Researcher: This site on a DUF2442 domain-containing protein presents a strand edge with backbone groups to satisfy, beside a surface that mixes hydrophobic and acidic side chains. How does a 93-residue minibinder complement both?

Target: MTLTINVTAAEYLSDYKILVKFNDSTQQILDFEDFFIANPHPQHDIYRNKEHFKNFKIEKGTLVWGEDWDLIFPVEQLHAGHIQF

Starting binder: SEELEELLEERVEELIEKKYGLSKDKFKVAVKIFNEGPGVLGVEIIVKFEKDGKKIIVYLFVIFENVGEEISEEEKEEIIDEAIKELEKKLDQ

Predicted complex (target, then binder):
């Protein structure tokens, strides 16, 4: 049996934490703070502002920020609960 | 599993070249295989390219169950064929 893992729901919690739910009925609480600390970059920096950080979307089964996908993360990392940087 | 990653990467590259008419220097492919538990294999494919001035990034993560400890050549082809099928579905979304 095969199953493609997709994000199905996401909810901002606080600070840089997002609750992410997947189509396999699992979920993760992801904290993006360490990513922002370790990866300063003009493309990412706007999303350190919490009002912009809250404005994420689910597209093609993953979390994206910005109309041009300025910030996007691999589904495996979200599902495993570990953002690599 | 390094052989499977290389074979799958080649098949993904062939798909992107044929589907979009792109030379290899116009896109990037990454394939990773994860051991998700006894008899369970995780396959991650990441494709990045530009089309009509827009950046396109596709992340696919597929779980395969009931995979033997030693993956036969037939099992490798089945995994590759299914992963390519799932990737093309996501590209067509």

Modeller: All structures and binding outcomes here are computational predictions, not measurements. The binder's third strand pairs with that edge, with backbone hydrogen bonds from Phe61, Ile63 and Glu65 to target Ile5, Leu3 and Met1, respectively. Its second helix adds polar contacts. Each round is compared with the parent sequence, the best design so far.

Researcher: Evaluate F61P: better binder, worse, or equivalent?

Modeller: A far worse binder, by prediction. Binder Phe61 rests against target Ile5, Val75 and Glu76, and the variant has no reliable placement. Proline lacks both the aromatic ring and the backbone NH, so packing and strand pairing probably suffer.

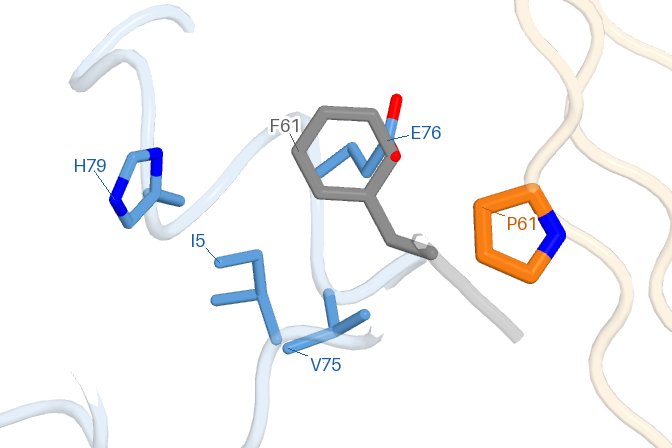
F61P near target Ile5, Val75, Glu76 and His79, with the old side chain gray, the new one orange and target residues blue. These views use one predicted model apiece and draw its polar contacts as dashes; the description keeps to bonds found in a majority of the models.

Researcher: Would you expect K32N with V62H to help engagement?

Modeller: No, the pair should hinder it greatly. In the parent, Lys32 on the first strand grazes target Gln84, and Val62 on the third lies against target Thr4. The variant's docking is uncertain, and neither substitution can be blamed alone.

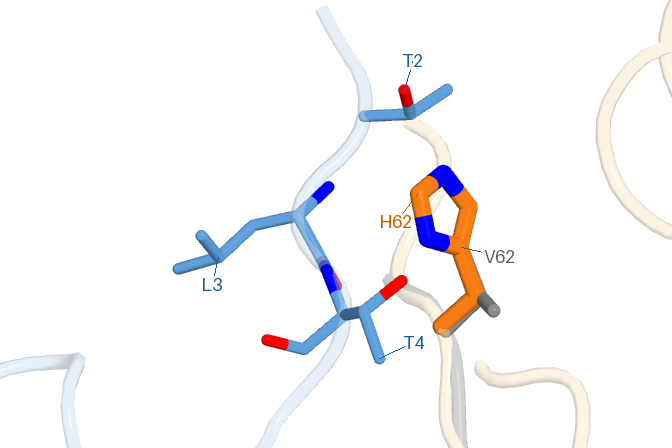
V62H laid onto the earlier design's pose, with target Thr2, Leu3 and Thr4.

Researcher: Does I63K favour or disfavour binding?

Modeller: It is predicted to disfavour binding. Binder Ile63 pairs with target Leu3 and leans on target Ile5, whereas the lysine variant finds no convincing position. A charge probably suits that nonpolar contact poorly.

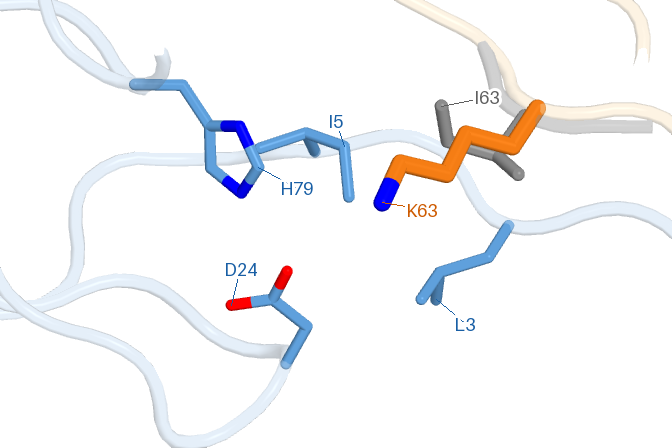
I63K with target Leu3, Ile5, Asp24 and His79.

Researcher: Does V62I make the association less stable?

Modeller: No, the modelled association becomes far more stable, and V62I enters the parent sequence. Valine sits against target Thr4, while isoleucine only brushes target Thr2, Leu3 and Thr4. It keeps the beta branching that suits a strand, but such light contacts do not explain so large a gain.

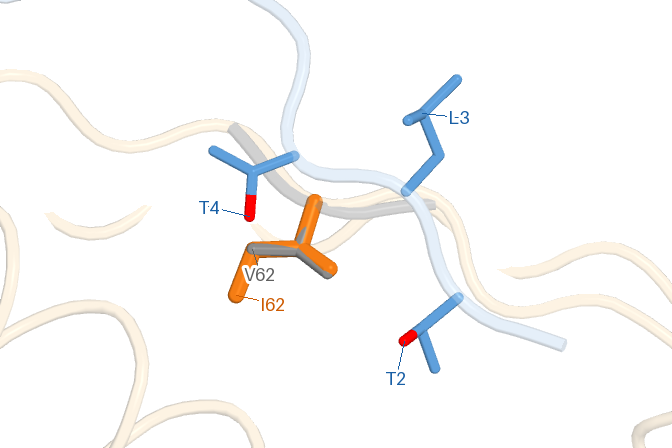
V62I with target Thr2, Leu3 and Thr4.

Researcher: Predict the effect of I63D on complex formation.

Modeller: Formation is predicted to be strongly disfavoured. Isoleucine's contacts with target Leu3 and Ile5 give way to an uncertain interface. Both charges fare badly here, suggesting a need for hydrophobic character.

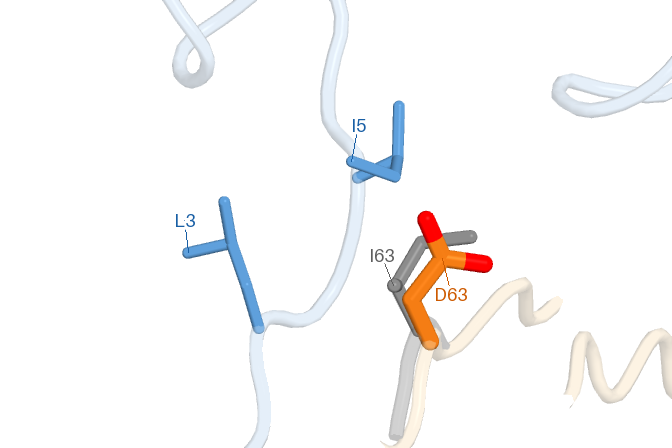
I63D laid onto the earlier design's pose, with target Leu3 and Ile5.

Researcher: After F61N, does the binder bind more or less avidly?

Modeller: Much less avidly, the prediction suggests. Asparagine retains a backbone NH for pairing with target Ile5, yet no dependable complex emerges. That points to the phenyl ring itself mattering.

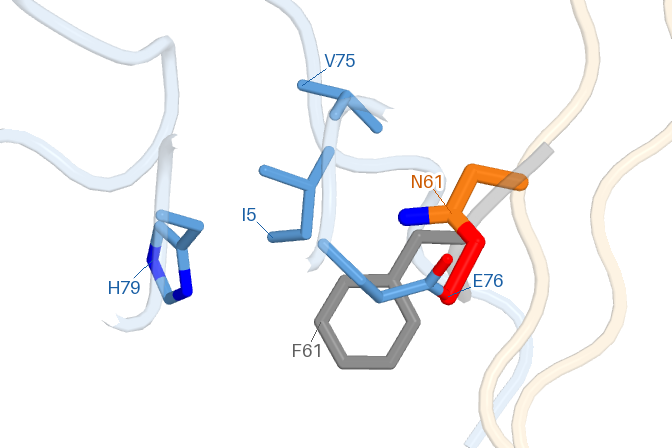
F61N with target Ile5, Val75, Glu76 and His79.

Researcher: Is F34K better, worse, or equivalent?

Modeller: Better in the prediction, and it joins V62I in the parent sequence. On the binder's first strand, a ring resting against target Glu76 becomes a lysine forming a salt bridge with it, the likely source of the gain. Binder Glu44 also comes against Glu76, while Phe61 loses touch with target Val75.

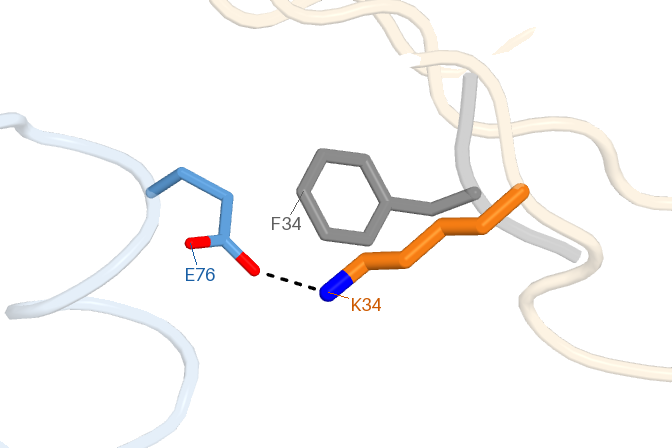
F34K with target Glu76.

Researcher: Should F61Q with K85E help engagement?

Modeller: No, they are expected to hinder it severely. The parent's Phe61 contacts target Ile5 and Glu76, while Lys85 on its second helix has no lasting partner. The variant cannot be placed reliably. Earlier rounds cast suspicion on F61Q, but this pair does not isolate it.

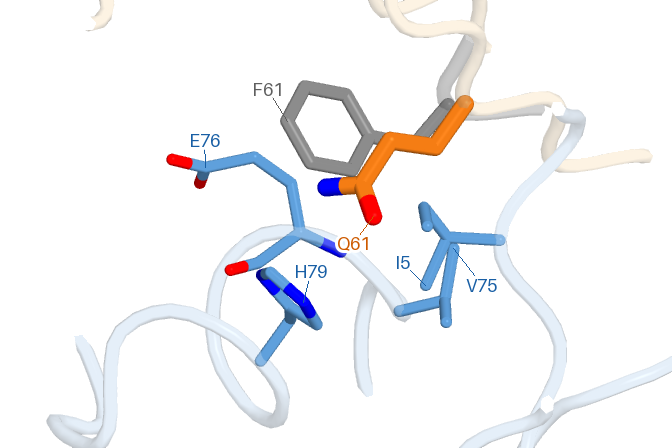
F61Q laid onto the earlier design's pose, with target Ile5, Val75, Glu76 and His79.

Researcher: Comment on whether E44I with K55Y favours binding.

Modeller: Together they strongly disfavour predicted binding. Ile44, on the binder's second strand, still touches target Glu76 and removes a like charge beside it. On the third strand, however, Lys55 hydrogen-bonds to the backbone of target Asp68 and Trp69, whereas tyrosine merely skims Trp69. Losing those bonds may outweigh any electrostatic relief, though the effects are not separated.

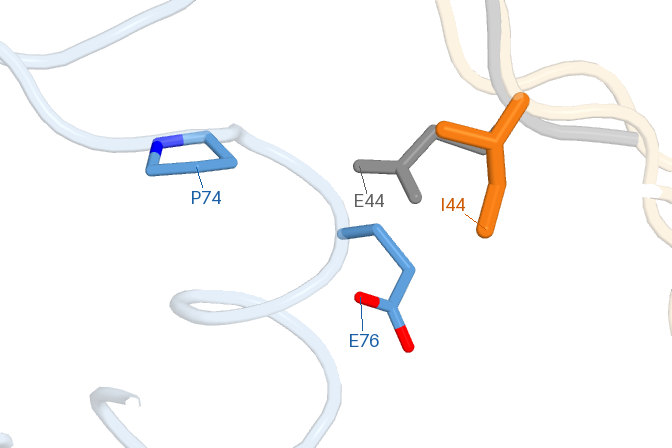
E44I with target Pro74 and Glu76.

Researcher: Do L7E and A30L together destabilise the association?

Modeller: Yes, it is computed to be less stable. Neither position, on the binder's first helix and first strand respectively, consistently touches the target before or after. Binder Gln93 loses a backbone hydrogen bond with target Lys60, so the effect may be indirect.

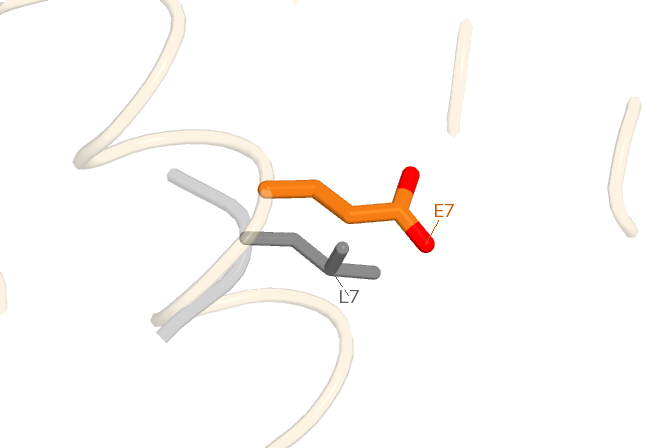
L7E, with no target residue close enough to draw.

Researcher: What does E86H do to complex formation?

Modeller: It is predicted to disfavour it heavily. On the binder's second helix, histidine keeps glutamate's hydrogen bond to target Thr4 and adds contact with target Thr2. But binder Lys90 loses its bond to the backbone of target Lys60, perhaps because the helix sits differently.

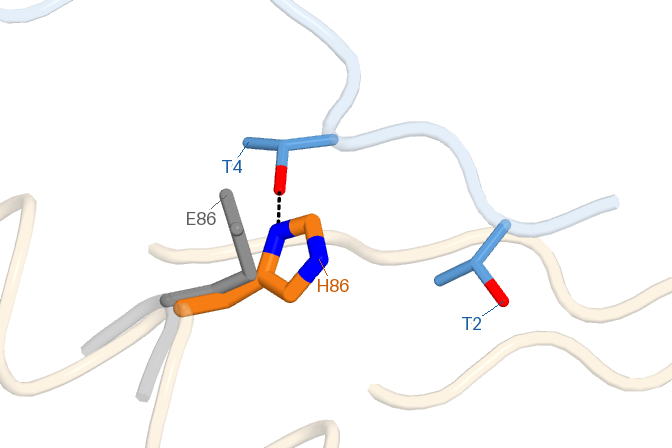
E86H with target Thr2 and Thr4.

Researcher: After K32F, is binding more or less avid?

Modeller: Far less avid, as modelled. Binder Lys32 has no persistent target contact in this parent, yet phenylalanine leaves the docking unresolved. The contacts do not explain this.

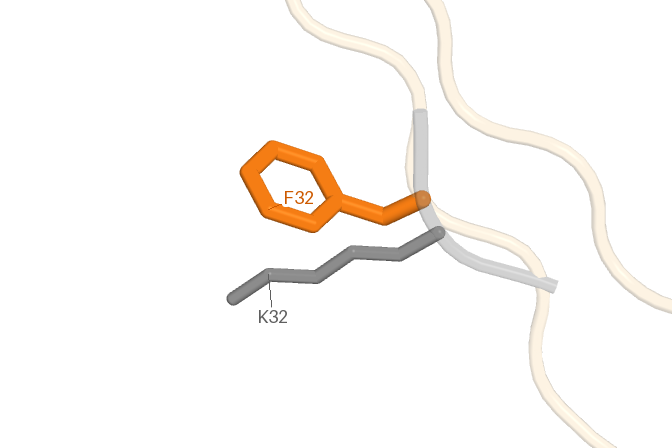
K32F, with no target residue near enough to show.

Researcher: Evaluate I57A: better, worse, or equivalent?

Modeller: A worse predicted binder. Ile57 on the third strand spans target Trp69 and Ile72, while alanine reaches only Trp69, probably covering too little hydrophobic surface. Binder Ile46 and Phe61 gain contacts with target Pro74 and Val75, respectively. However, binder Glu44 no longer rests on target Glu76, and Lys90 and Gln93 lose their bonds to target Lys60.

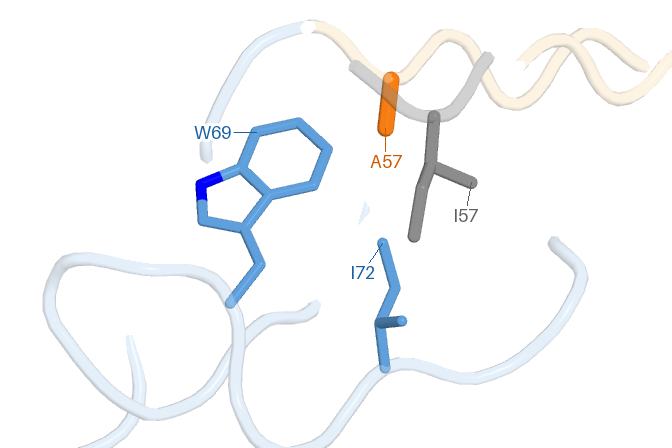
I57A with target Trp69 and Ile72.

Researcher: Would you expect E88D to help engagement?

Modeller: No, predicted engagement seems unaffected, and the parent sequence stays. This second-helix position keeps its charge, and neither side chain has a regular partner on the target.

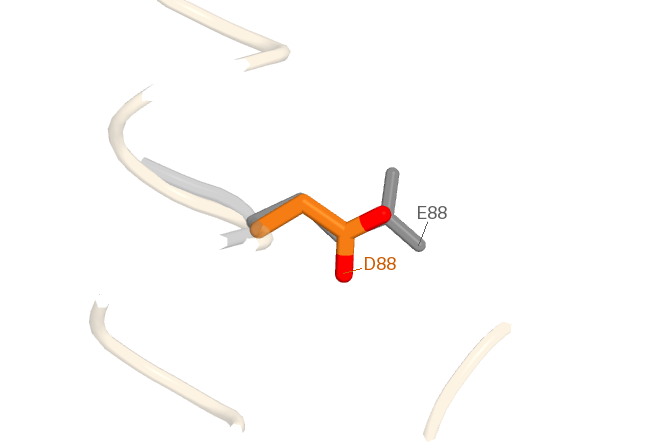
E88D, with no target residue within drawing range.

Researcher: Does F61E favour or disfavour binding?

Modeller: It strongly disfavours computed binding. The ring against target Ile5 and Glu76 is gone, and no clear binding mode remains. Repulsion from Glu76 could contribute, but neutral replacements also fare badly, so lost packing is the likelier common cause.

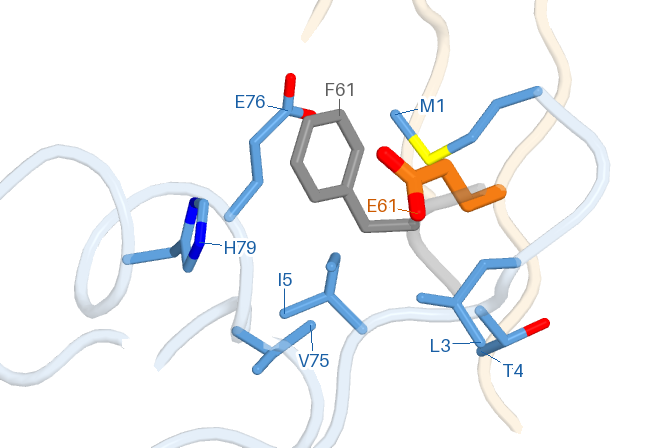
F61E with target residues including Ile5, Val75, Glu76 and His79.

Researcher: Does F61Q alone make the association less stable?

Modeller: Yes, much less stable in the prediction. Glutamine yields no trustworthy arrangement, probably because an amide cannot replace the ring against target Ile5. This substitution is therefore damaging even without K85E.

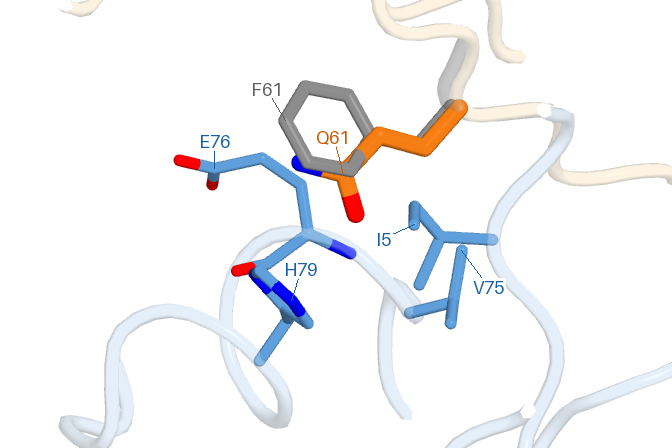
F61Q overlaid on the earlier design's pose, with target Ile5, Val75, Glu76 and His79.

Researcher: Predict the outcome of Y59W on complex formation.

Modeller: Formation is predicted to be sharply disfavoured. Tyr59 on the binder's third strand lies against target Ile72, Phe73 and Pro74, while the tryptophan variant has no well-defined placement. The larger indole may not fit.

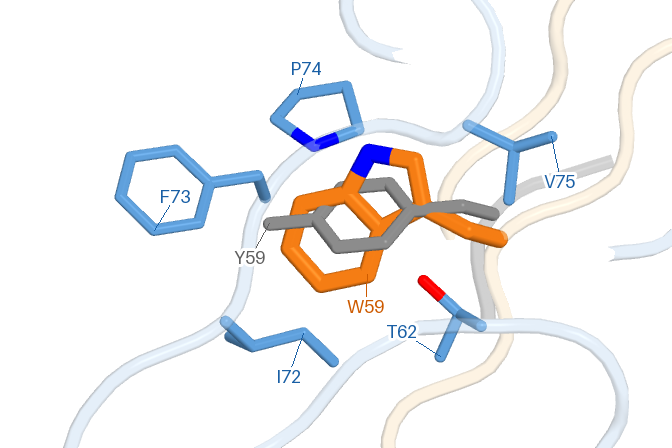
Y59W with target Thr62, Ile72, Phe73, Pro74 and Val75.

Researcher: After V40K, does it bind more or less avidly?

Modeller: Apparently neither; modelled binding looks unchanged, and the substitution is not kept. Neither valine nor lysine at this second-strand position maintains contact with the target.

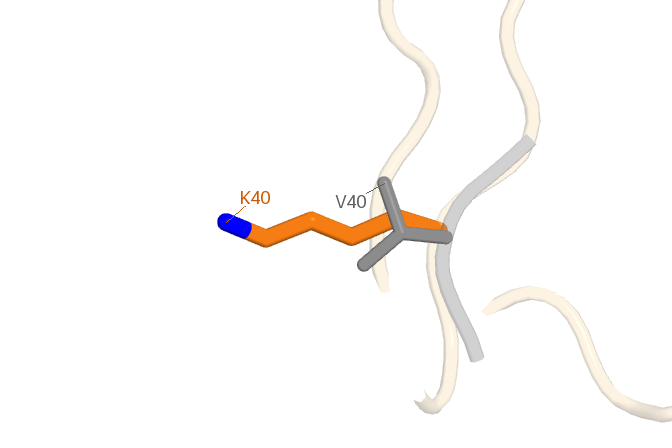
V40K, with no target residue close enough to appear.

Researcher: Evaluate K34F with Y59L: better, worse, or equivalent?

Modeller: A better predicted binder, and both are kept. Binder residue 34 trades its salt bridge for ring contact with target Glu76. Leu59 keeps target Ile72 and exchanges Phe73 and Pro74 for Thr62. Binder Ile46 now meets target Pro74, and Phe61 regains target Val75. Binder Glu44 stops resting on Glu76, and Lys90 and Gln93 lose their bonds to target Lys60.

Because K34F is a reversion, only Y59L separates this design from the earlier one carrying just V62I, which it also surpasses. That credits leucine, perhaps for fitting the hydrophobic surface more compactly than either aromatic residue.

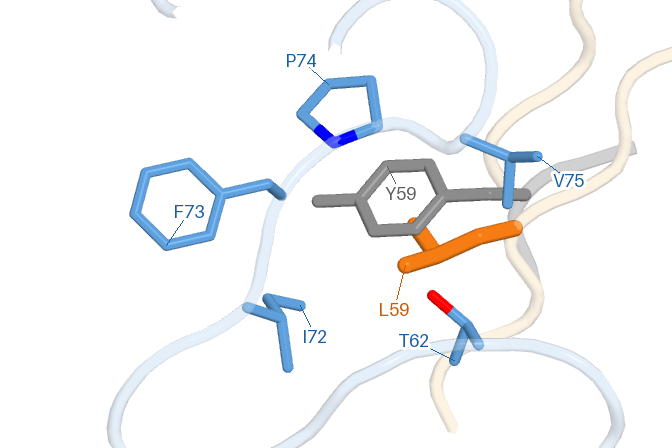
Y59L with target Thr62, Ile72, Phe73, Pro74 and Val75.

Researcher: Which design is best overall?

Modeller: The starting binder with Y59L and V62I. It is predicted to bind far better than the start, with a confidently modelled interface.

Its sequence: SEELEELLEERVEELIEKKYGLSKDKFKVAVKIFNEGPGVLGVEIIVKFEKDGKKIIVLLFIIFENVGEEISEEEKEEIIDEAIKELEKKLDQ

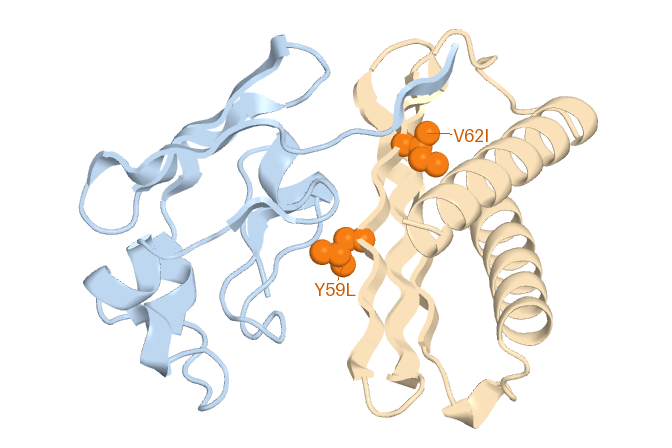
The whole final complex, with the target pale blue, the binder pale orange and side chains that differ from the start as orange spheres.

Researcher: What does this target want from a binder?

Modeller: The predictions favour a strand paired with target Met1 through Ile5 and carrying well-fitted hydrophobic side chains. On the binder, that means Phe61 against target Ile5, Val75 and Glu76, Ile63 against Ile5, and isoleucine at 62. Binder Leu59 and Ile57 extend the coverage over target Thr62, Trp69 and Ile72.

Around that strand, they favour keeping binder Glu86 and Lys90 for hydrogen bonds to target Thr4 and Asn6, along with Lys32 and possibly Lys55. Lysine at binder position 34 helps alongside Tyr59, but is untested with Leu59. They argue against proline or polar residues at 61, either charge at 63, tryptophan at 59, alanine at 57, histidine at 86 and phenylalanine at 32.